# Reading an antibody interface on a staphylococcal enzyme

The target is a *Staphylococcus aureus* aminotransferase class I/II-fold pyridoxal phosphate-dependent enzyme, possibly just one domain of it. The binder is an antibody Fv with a heavy chain (HC) and a light chain (LC). All structures and binding changes here are computed, and none has been confirmed by measurement.

Target sequence: MPPIHGKNIATRILNDESLLRTWREELDDMKKSLNEKRELLFSKMNDYEIPKDIIGFYNQKGMFVVLNITREQIKKLRTKYSIYILDNGRVSISTITGNNIDYICNGIKNVLKNR

Starting design: VH: DVQLQESGPSLVKPSQTLSLTCSVTGDSVTSYRYSWIRKFPGNRLEYMGYVSSKGETYYNPSLKSRISITRDTSKNQYYLDLNSVTTEDTATYYCANLVKNYWGQGTLVTVSA VL: DIVLTQSPATLSVTPGNSVSLSCRASQSVRLLLHWYQQKSHESPRLLIKYASTRLSGIPSRFRGRGRGTRFRLSINSVETEDFGMYFCQQVRQQPRTFGGGTKLEIK

Predicted starting complex, target first:
């Protein structure tokens, strides 16, 4: 924080504390949402009996999960199922919802079958 | 069009084994895990266990020493065996696929001397 | 085991009125809670998955809310076809336990 004179110091500290509290609350809300969506994804993948080794890498604090699937499987997800996963297998956690999770997992299970 | 149908005896004597069959049509019993659930008089539901797509089983610990779930992939059926039953095992038994939300109609099994 | 406690045990309502059913978990199940309806002589029917997501074909008068340990199922403007048993189920861990149920009956 830059130094400020008397009256302005009290005003800036008060504003900074309010802004900091708001910022922390927003970050906590985002972390909670990502954790819930990640748990939803993993729970549903387990329901579909998708092999655990298909879940490659994830960070507890990260915004995505990396799937161990081939580029051909990623292409099939995009072209046949309209499921858009990055070419490196990354799935954005923020896009997961209760409405789309079954469709996503069903698509993953289907492309894992040798067709 | 997927159908699940329970079959087996409606009356079993105490200390005997309760044996039920679930016949699955329209889907393979190896596609997803398939479960057994029962509803007691008084409307309490109990999750009993499942057989997985690979044939692995899970049993509710409350039933672990008494329950066996098996399958026959050539007949597309899976089975419940519950040993050493008592009158407290009187219930309506359902086979179900909870992943795809398929349920059988249920079969009432009464355990009575 | 995760214990689910539903209340009230019985709820009498005149068609057209709205109701709210409660489900409380003994420990957090996050959003991993489902709601079922079961009418006499029928199998359970899944209404709401993951606390708030209605299944296709379920009327919009059914709404699920909650997270963690406290969940509610609301039915706005109850219709005669809605009477029956309602169960919550947690799907966070095995065994995937059910609540004791709430009977919705005509007043």
């Amino acid at each position: 924080m830059p130094p400020i004179h008397g009256k302005n110091i009290a005003t800036r500290i008060l504003n900074d504390e309010s802004l900091l509290r708001t910022w922390r609350e927003e970050l906590d809300d985002m972390k909670k949402s990502l954790n819930e969506k990640r748990e939803l994804l993993f729970s549903k993948m387990n329901d579909y009996e998708i092999p655990k080794d298909i879940i490659g890498f994830y960070n507890q604090k990260g915004m995505f999960v990396v799937l161990n699937i081939t580029r051909e499987q990623i292409k099939k997800l995009r072209t046949k199922y309209s499921i858009y996963i990055l070419d490196n297998g990354r799935v954005s956690i923020s896009t997961i919802t209760g409405n789309n999770i079954d469709y996503i997992c069903n698509g993953i299970k289907n492309v894992l079958k040798n067709r | 069009d997927v159908q699940l149908q329970e079959s087996g005896p409606s009356l079993v004597k105490p200390s005997q084994t309760l044996s039920l069959t679930c016949s699955v049509t329209g889907d393979s019993v190896t596609s997803y895990r398939y479960s057994w659930i029962r509803k007691f008089p008084g409307n309490r539901l109990e999750y009993m266990g499942y057989v997985s797509s690979k044939g692995e089983t899970y049993y509710n610990p409350s039933l672990k020493s008494r329950i066996s779930i098996t399958r026959d992939t050539s007949k597309n059926q899976y089975y419940l065996d519950l040993n050493s039953v008592t009158t407290e095992d009187t219930a309506t038994y359902y086979c179900a696929n909870l992943v795809k939300n398929y349920w059988g109609q249920g079969t009432l099994v009464t355990v009575s001397a | 085991d995760i214990v689910l406690t539903q209340s009230p045990a019985t709820l009498s309502v005149t068609p057209g009125n709205s109701v709210s059913l409660s489900c409380r978990a003994s420990q957090s199940v996050r959003l991993l809670l489902h709601w079922y309806q079961q009418k006499s002589h029928e199998s359970p029917r899944l209404l709401i998955k993951y606390a708030s997501t209605r299944l296709s074909g379920i009327p919009s008068r059914f709404r699920g809310r909650g997270r963690g340990t406290r969940f509610r199922l609301s039915i706005n403007s109850v219709e005669t076809e809605d009477f029956g048993m309602y169960f919550c189920q947690q799907v966070r861990q095995q065994p995937r336990t059910f609540g004791g149920g709430t009977k919705l009956e005509i007043k």

Numbering is sequential along each chain. Binder residues carry HC or LC, and unprefixed residues belong to the target.

The starting design sits on a largely helical, acid-rich surface. LC L32 and LC Y50 cover the area around L40, while LC R67, LC R92, LC R96 and LC K49 pair with E36, E39, D47 and D102, respectively. HC Y32 and HC V99 lean against Y48, and HC R33 and HC S53 hold the loop residue E49.

Each trial modifies the incumbent, the best design so far, and is judged against it.

## 1. LC R92→K

LC R92, in CDR-L3, forms a salt bridge with E39. Is the effect of LC R92→K on affinity positive, negative, or null?

Prediction: null, so the incumbent stays. The lysine finds no lasting contact, and LC R67 no longer sits near the like-charged target K32. The bridge to E39 may contribute little.

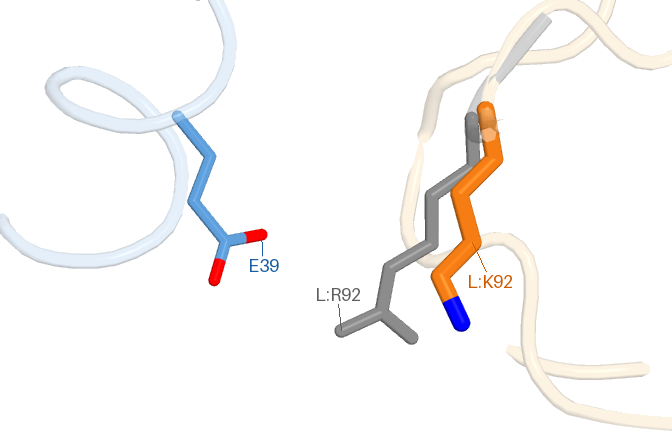
LC R92→K beside E39, with the old side chain in gray, the new one in orange and target residues in blue. In every panel, a dashed line is a polar contact in that particular model; a bond that most other predictions lack is treated as absent in the text.

## 2. LC V91→I

LC V91, also in CDR-L3, only grazes S43. If we introduce LC V91→I, should we expect the binder to improve?

Prediction: yes, and this becomes the incumbent. Isoleucine still only grazes S43. Elsewhere, HC R33 gains a salt bridge to D47 while losing its backbone hydrogen bond to E49, and LC Y50 now touches G98 and hydrogen-bonds to D102. The extra methylene may help indirectly, by adjusting how neighbouring loops sit.

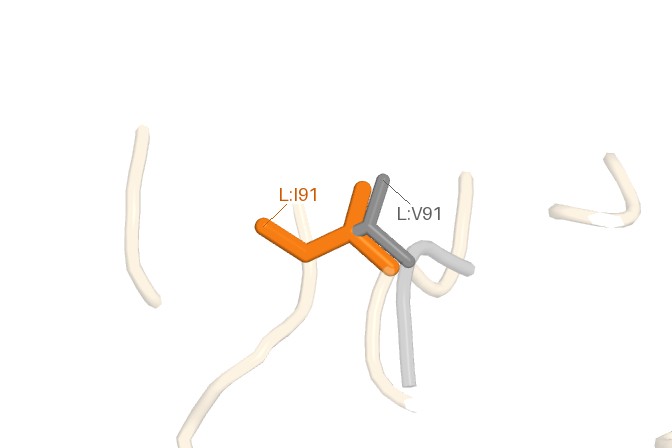
LC V91→I, with no target residue close enough to be drawn.

## 3. HC R33→P

HC R33, in CDR-H1, forms salt bridges with D47 and E49, rests against E49 and hydrogen-bonds to the N46 backbone. What is the binding outcome of HC R33→P?

Prediction: a reduction, and the variant is dropped. Proline keeps only the packing against E49. With no charge or hydrogen-bond donor, it cannot serve this acidic patch, which probably explains the decline.

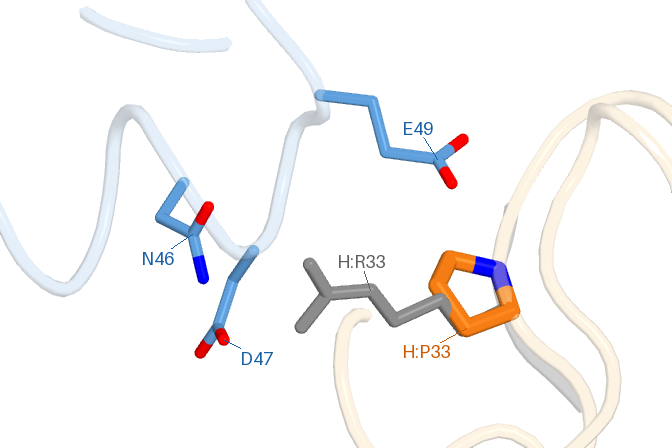
HC R33→P with target N46, D47 and E49.

## 4. HC S53→D and LC Y50→R

HC S53, in CDR-H2, hydrogen-bonds to E49 through backbone and side chain. LC Y50, in CDR-L2, lies against L40, K44, G98 and I101 and hydrogen-bonds to K44 and D102. Is the pair's effect on affinity positive, negative, or null?

Prediction: strongly negative, so the incumbent stands. The variant cannot be placed reliably on the target. Aspartate could repel E49 and arginine could repel K44, but their effects cannot be separated.

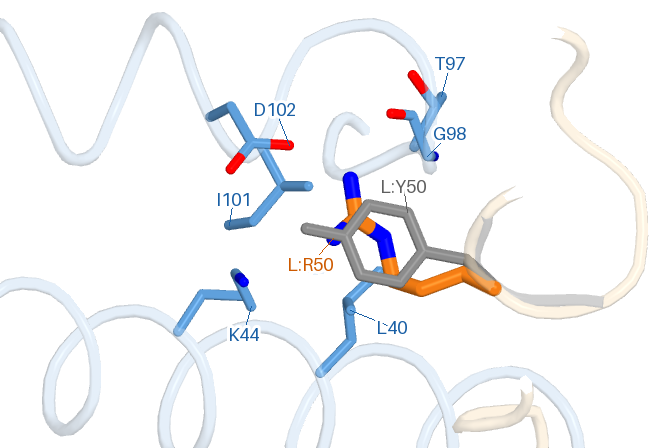
LC Y50→R, laid onto the earlier design's pose, with target L40, K44, T97, G98, I101 and D102.

## 5. LC Y50→W

LC Y50 combines ring packing around L40 and I101 with hydrogen bonds to K44 and D102. Should we expect LC Y50→W to improve the binder?

Prediction: no, expect a steep decline, and tyrosine stays. Tryptophan covers the same residues without those hydrogen bonds. LC T53 loses N99 and LC R92 loses E39, though HC R33 regains its backbone bond to E49. The site appears to need tyrosine's hydroxyl, its particular size, or both.

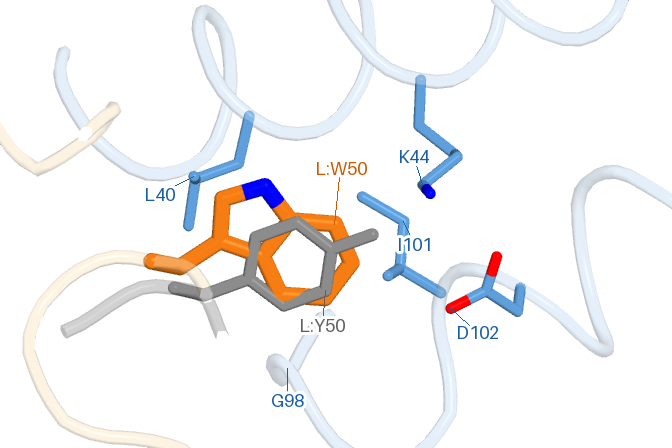
LC Y50→W with target L40, K44, G98, I101 and D102.

## 6. HC S53→T and LC L31→I

HC S53 hydrogen-bonds to E49, and LC L31, in CDR-L1, rests against E36. What is the binding outcome of HC S53→T with LC L31→I?

Prediction: an improvement, and both substitutions enter the incumbent. Threonine preserves the hydrogen bonds and adds packing against E49, plausibly through its methyl group. Isoleucine only brushes E36 and L40. The closer fit at E49 is an appealing explanation, but this trial cannot assign credit.

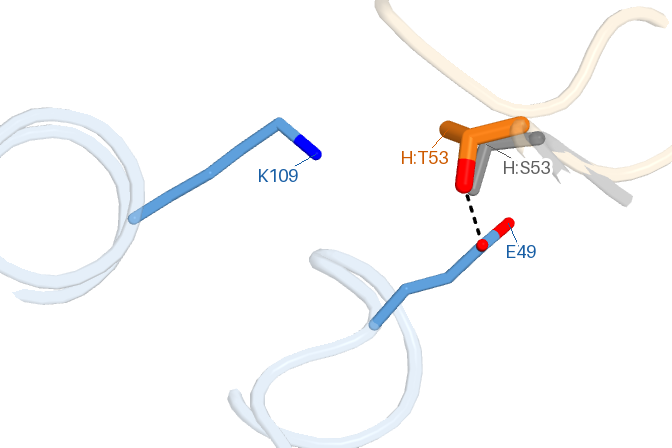
HC S53→T with target E49 and K109.

## 7. HC V99→N

HC V99, in CDR-H3, nestles against D47 and Y48. Is the effect of HC V99→N on affinity positive, negative, or null?

Prediction: null, and valine is retained. Asparagine stays against Y48 and forms hydrogen bonds with it and with the D47 backbone. Meanwhile HC R33 loses its bond to N46, LC L32 loses L40 and LC R92 loses E39. The gains and losses may cancel.

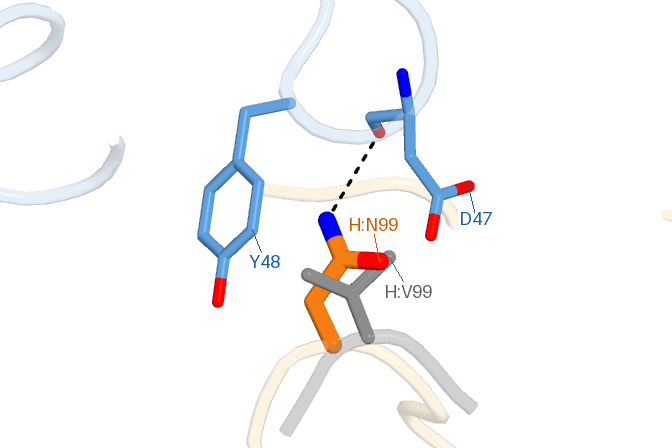
HC V99→N with target D47 and Y48.

## 8. HC T53→D and LC L32→V

HC T53 touches and hydrogen-bonds to E49, while LC L32, in CDR-L1, covers L40 and S43. If we introduce HC T53→D and LC L32→V, should we expect improvement?

Prediction: no, expect a large decline, leaving the incumbent in place. No trustworthy binding arrangement emerges. Aspartate again brings negative charge toward E49, and valine may be too short to reach L40. Either or both could be responsible.

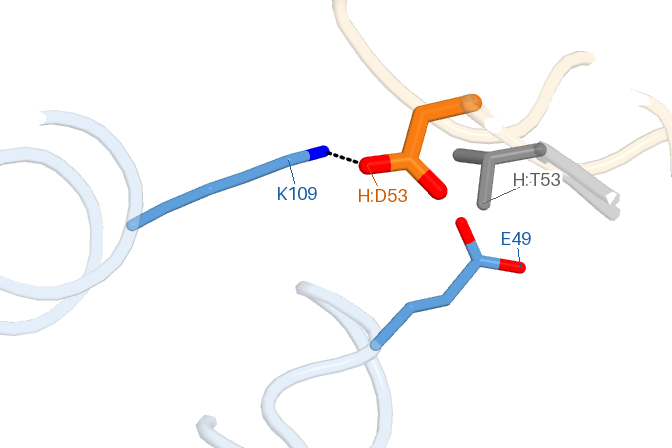
HC T53→D with target E49 and K109.

## 9. LC L32→N

LC L32 presents a nonpolar surface to L40 and S43. What is the binding outcome of LC L32→N?

Prediction: a large reduction, so leucine stays. Asparagine makes only glancing contact with those residues. The LC Y50 bond to D102 and the LC R92 bridge to E39 also disappear. A polar amide is probably a poor partner for L40, where leucine's length and hydrophobicity both seem useful.

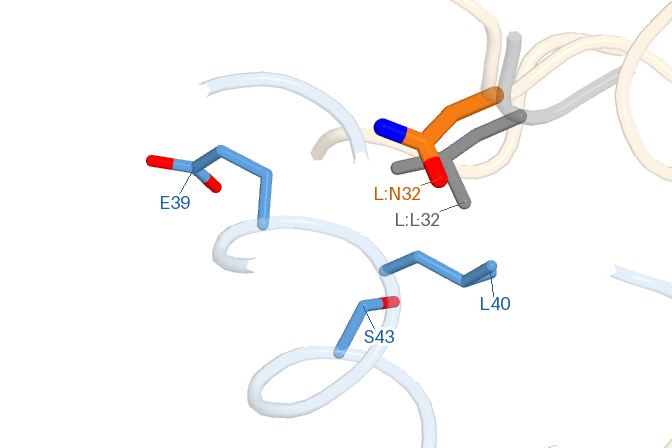
LC L32→N with target E39, L40 and S43.

## 10. LC I31→Y and LC Y50→T

LC I31 brushes E36 and L40. LC Y50 spans L40, K44, G98, I101 and D102, hydrogen-bonding to K44 and D102. Is the pair's effect on affinity positive, negative, or null?

Prediction: strongly negative, and neither is kept. LC Y31 settles against E36 and HC R33 adds a bond to N46, but LC T50 reaches only L40. Threonine's hydroxyl is likely on too short a side chain to replace tyrosine's, although LC I31→Y may also contribute.

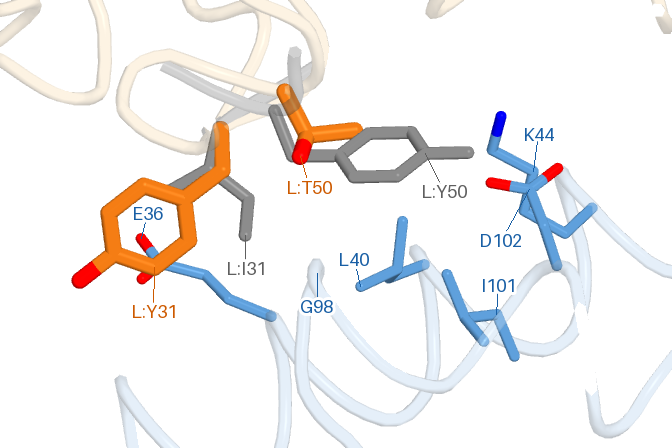
LC Y50→T and LC I31→Y with target E36, L40, K44, G98, I101 and D102.

## 11. HC V99→G

HC V99 fills the space beside D47 and Y48. Should we expect HC V99→G to improve the binder?

Prediction: no, expect a sharp decline, and the variant is discarded. Glycine holds no stable contact. HC Y32 picks up D47 but loses a hydrogen bond to N106, and HC R33 stops packing against E49. Removing the side chain probably leaves a gap and loosens the loop, whereas asparagine could still fill the space.

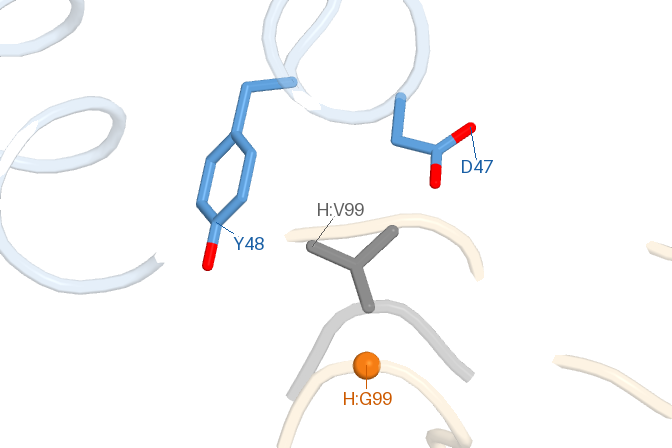
HC V99→G with target D47 and Y48.

## 12. HC Y32→L and LC Y50→K

HC Y32, in CDR-H1, lies against Y48 and K109 and hydrogen-bonds to N106. LC Y50 occupies its site between L40, K44 and D102. What is the binding outcome of HC Y32→L with LC Y50→K?

Prediction: a large reduction, with the incumbent unchanged. The modelled placement is too uncertain to read contacts from. Each position loses a ring and a hydroxyl, and lysine may repel K44. The importance of HC Y32 alone remains unresolved.

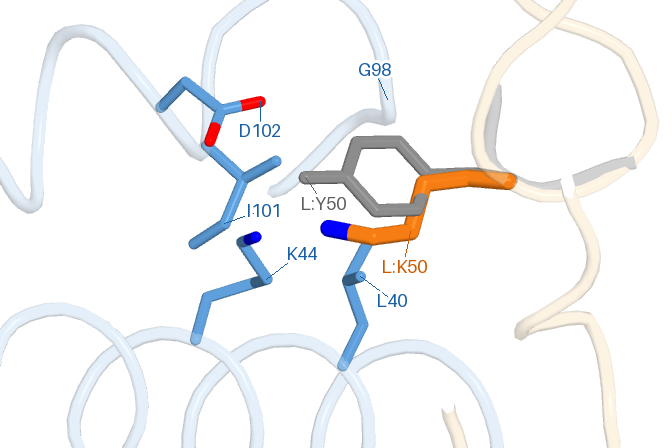
LC Y50→K, laid onto the earlier design's pose, with target L40, K44, G98, I101 and D102.

## 13. LC R30→G

In the incumbent, LC R30 of CDR-L1 lies against E36 and E39 and forms a salt bridge with E39. Is the effect of LC R30→G on affinity positive, negative, or null?

Prediction: positive, and glycine joins the incumbent. It makes only faint contact with E39, so the contacts do not explain the gain. Perhaps glycine lets the loop relax, or relieves crowding among the LC's arginines.

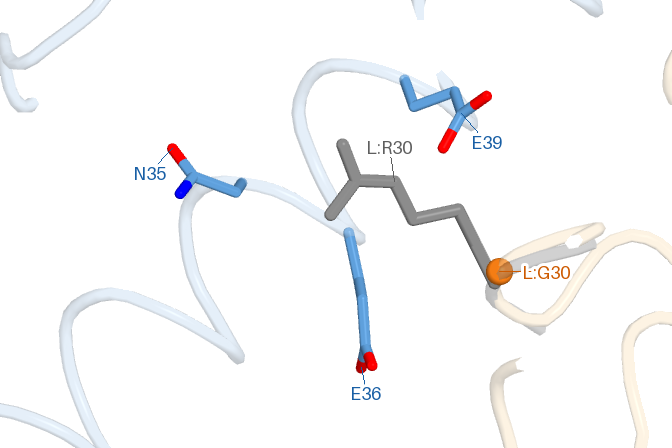
LC R30→G with target N35, E36 and E39.

## 14. LC I31→L and LC R92→K

LC I31 now rests against E36, and LC R92 pairs with E39. If we introduce LC I31→L and LC R92→K, should we expect improvement?

Prediction: no, expect no meaningful change, and neither is adopted. Leucine keeps the E36 contact, lysine keeps the salt bridge, and LC Y50 adds packing against D102. Both substitutions conserve side-chain character, which may be enough here.

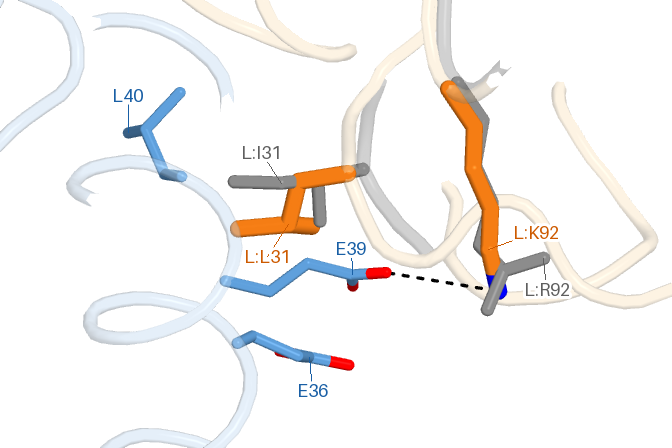
LC I31→L and LC R92→K with target E36, E39 and L40.

## 15. LC R92→K

LC R92 still bridges to E39, in a design that has changed since trial 1. What is the binding outcome of LC R92→K alone?

Prediction: no meaningful shift, so arginine remains. This time lysine holds the bridge, yet the result matches trial 1, suggesting that the pairing is not decisive. Together with trial 14, this also implies that leucine and isoleucine are interchangeable at LC 31, pointing indirectly to HC T53 for the gain in trial 6.

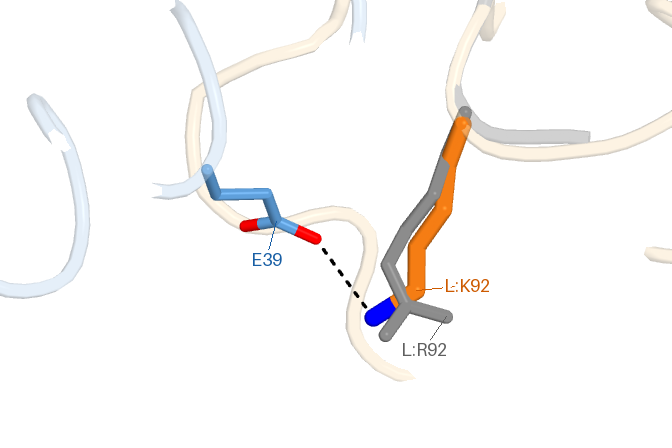
LC R92→K with target E39.

## 16. HC V99→A and LC Y50→F

HC V99 contacts D47 and Y48, while LC Y50 packs around L40 and hydrogen-bonds to K44 and D102. Is the pair's effect on affinity positive, negative, or null?

Prediction: strongly negative, and both are set aside. Alanine only skims K44, D47 and D102. Phenylalanine keeps the ring contacts but cannot make the hydrogen bonds. Both losses echo earlier trials, so the missing hydroxyl cannot take all the blame.

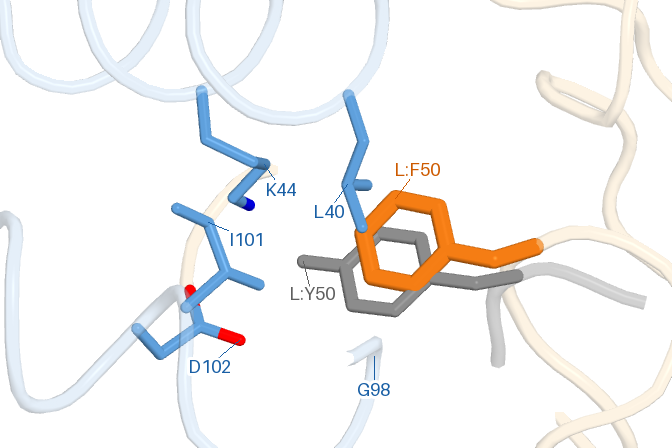
LC Y50→F with target L40, K44, G98, I101 and D102.

## 17. HC V99→Y

HC V99 sets a compact, branched side chain against D47 and Y48. Should we expect HC V99→Y to improve the binder?

Prediction: no, expect a decline, and valine stays. Tyrosine hardly reaches Y48, and HC Y32 loses K109. The ring is probably too large for a space that seems to suit a medium-sized residue.

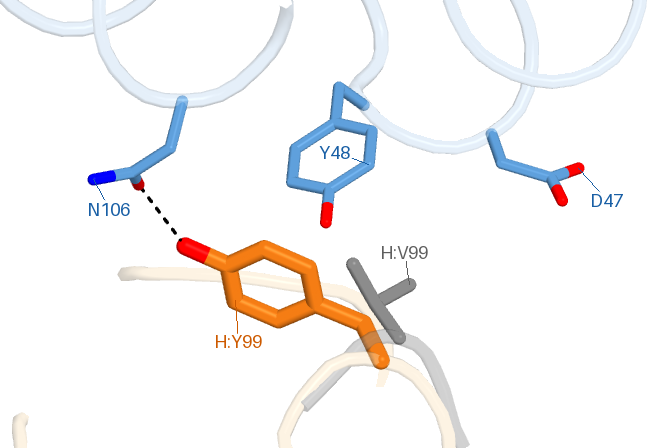
HC V99→Y with target D47, Y48 and N106.

## 18. LC R96→K

LC R96, in CDR-L3, forms a salt bridge with D47. What is the binding outcome of LC R96→K?

Prediction: no meaningful shift, and the incumbent stands. Lysine makes the same bridge, so either positive side chain appears adequate.

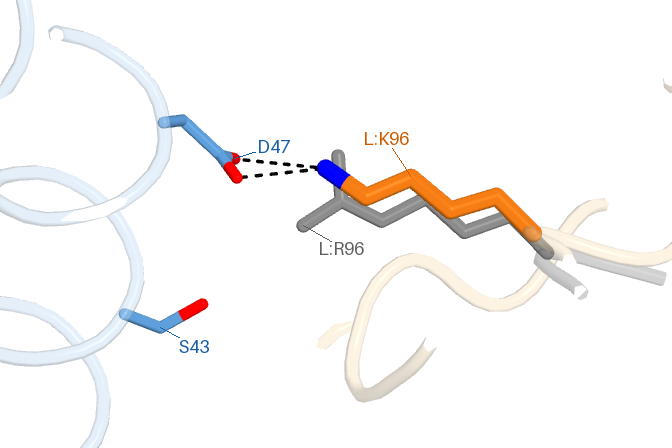
LC R96→K with target S43 and D47.

## What this target wants

The best design is the incumbent from trial 13, carrying HC S53→T, LC R30→G, LC L31→I and LC V91→I. It is predicted to bind far better than the start, with a confidently modelled interface.

Final design: VH: DVQLQESGPSLVKPSQTLSLTCSVTGDSVTSYRYSWIRKFPGNRLEYMGYVSTKGETYYNPSLKSRISITRDTSKNQYYLDLNSVTTEDTATYYCANLVKNYWGQGTLVTVSA VL: DIVLTQSPATLSVTPGNSVSLSCRASQSVGILLHWYQQKSHESPRLLIKYASTRLSGIPSRFRGRGRGTRFRLSINSVETEDFGMYFCQQIRQQPRTFGGGTKLEIK

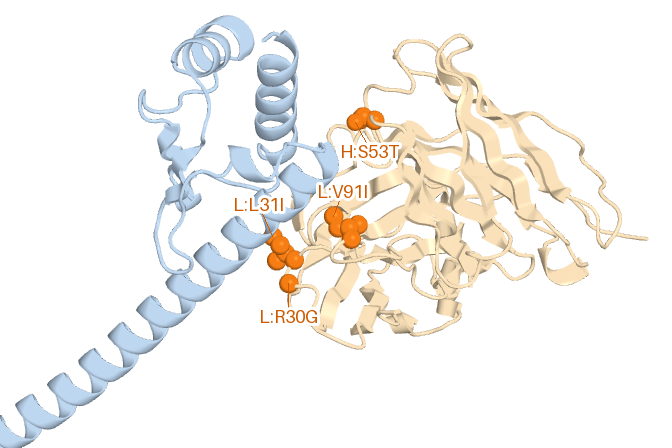
The whole final complex, with the target in pale blue, the binder in pale orange and side chains that differ from the start as orange spheres.

On the LC, the predictions favor tyrosine at 50, with its ring against L40 and I101 and its hydroxyl reaching K44 and D102. Every variant replacing it fares much worse, though only tryptophan is tried alone. They also favor leucine at LC 32 over L40, isoleucine at LC 91 and glycine at LC 30. LC 31 tolerates leucine or isoleucine, and LC 92 and LC 96 accept arginine or lysine.

On the HC, they favor arginine at 33 for D47 and E49, a small hydroxyl residue at 53, probably best as threonine, and a medium-sized valine or asparagine at 99 beside Y48. HC Y32, LC K49, LC T53 and LC R67 also hold the modelled interface, but are never varied alone.

The predictions argue against proline at HC 33, a polar amide at LC 32, and very small or bulky residues at HC 99. Aspartate at HC 53, facing E49, is suspect, though it appears only in paired substitutions. Positive charge seems to suit this acidic surface at particular positions, but an extra salt bridge does not guarantee stronger predicted binding.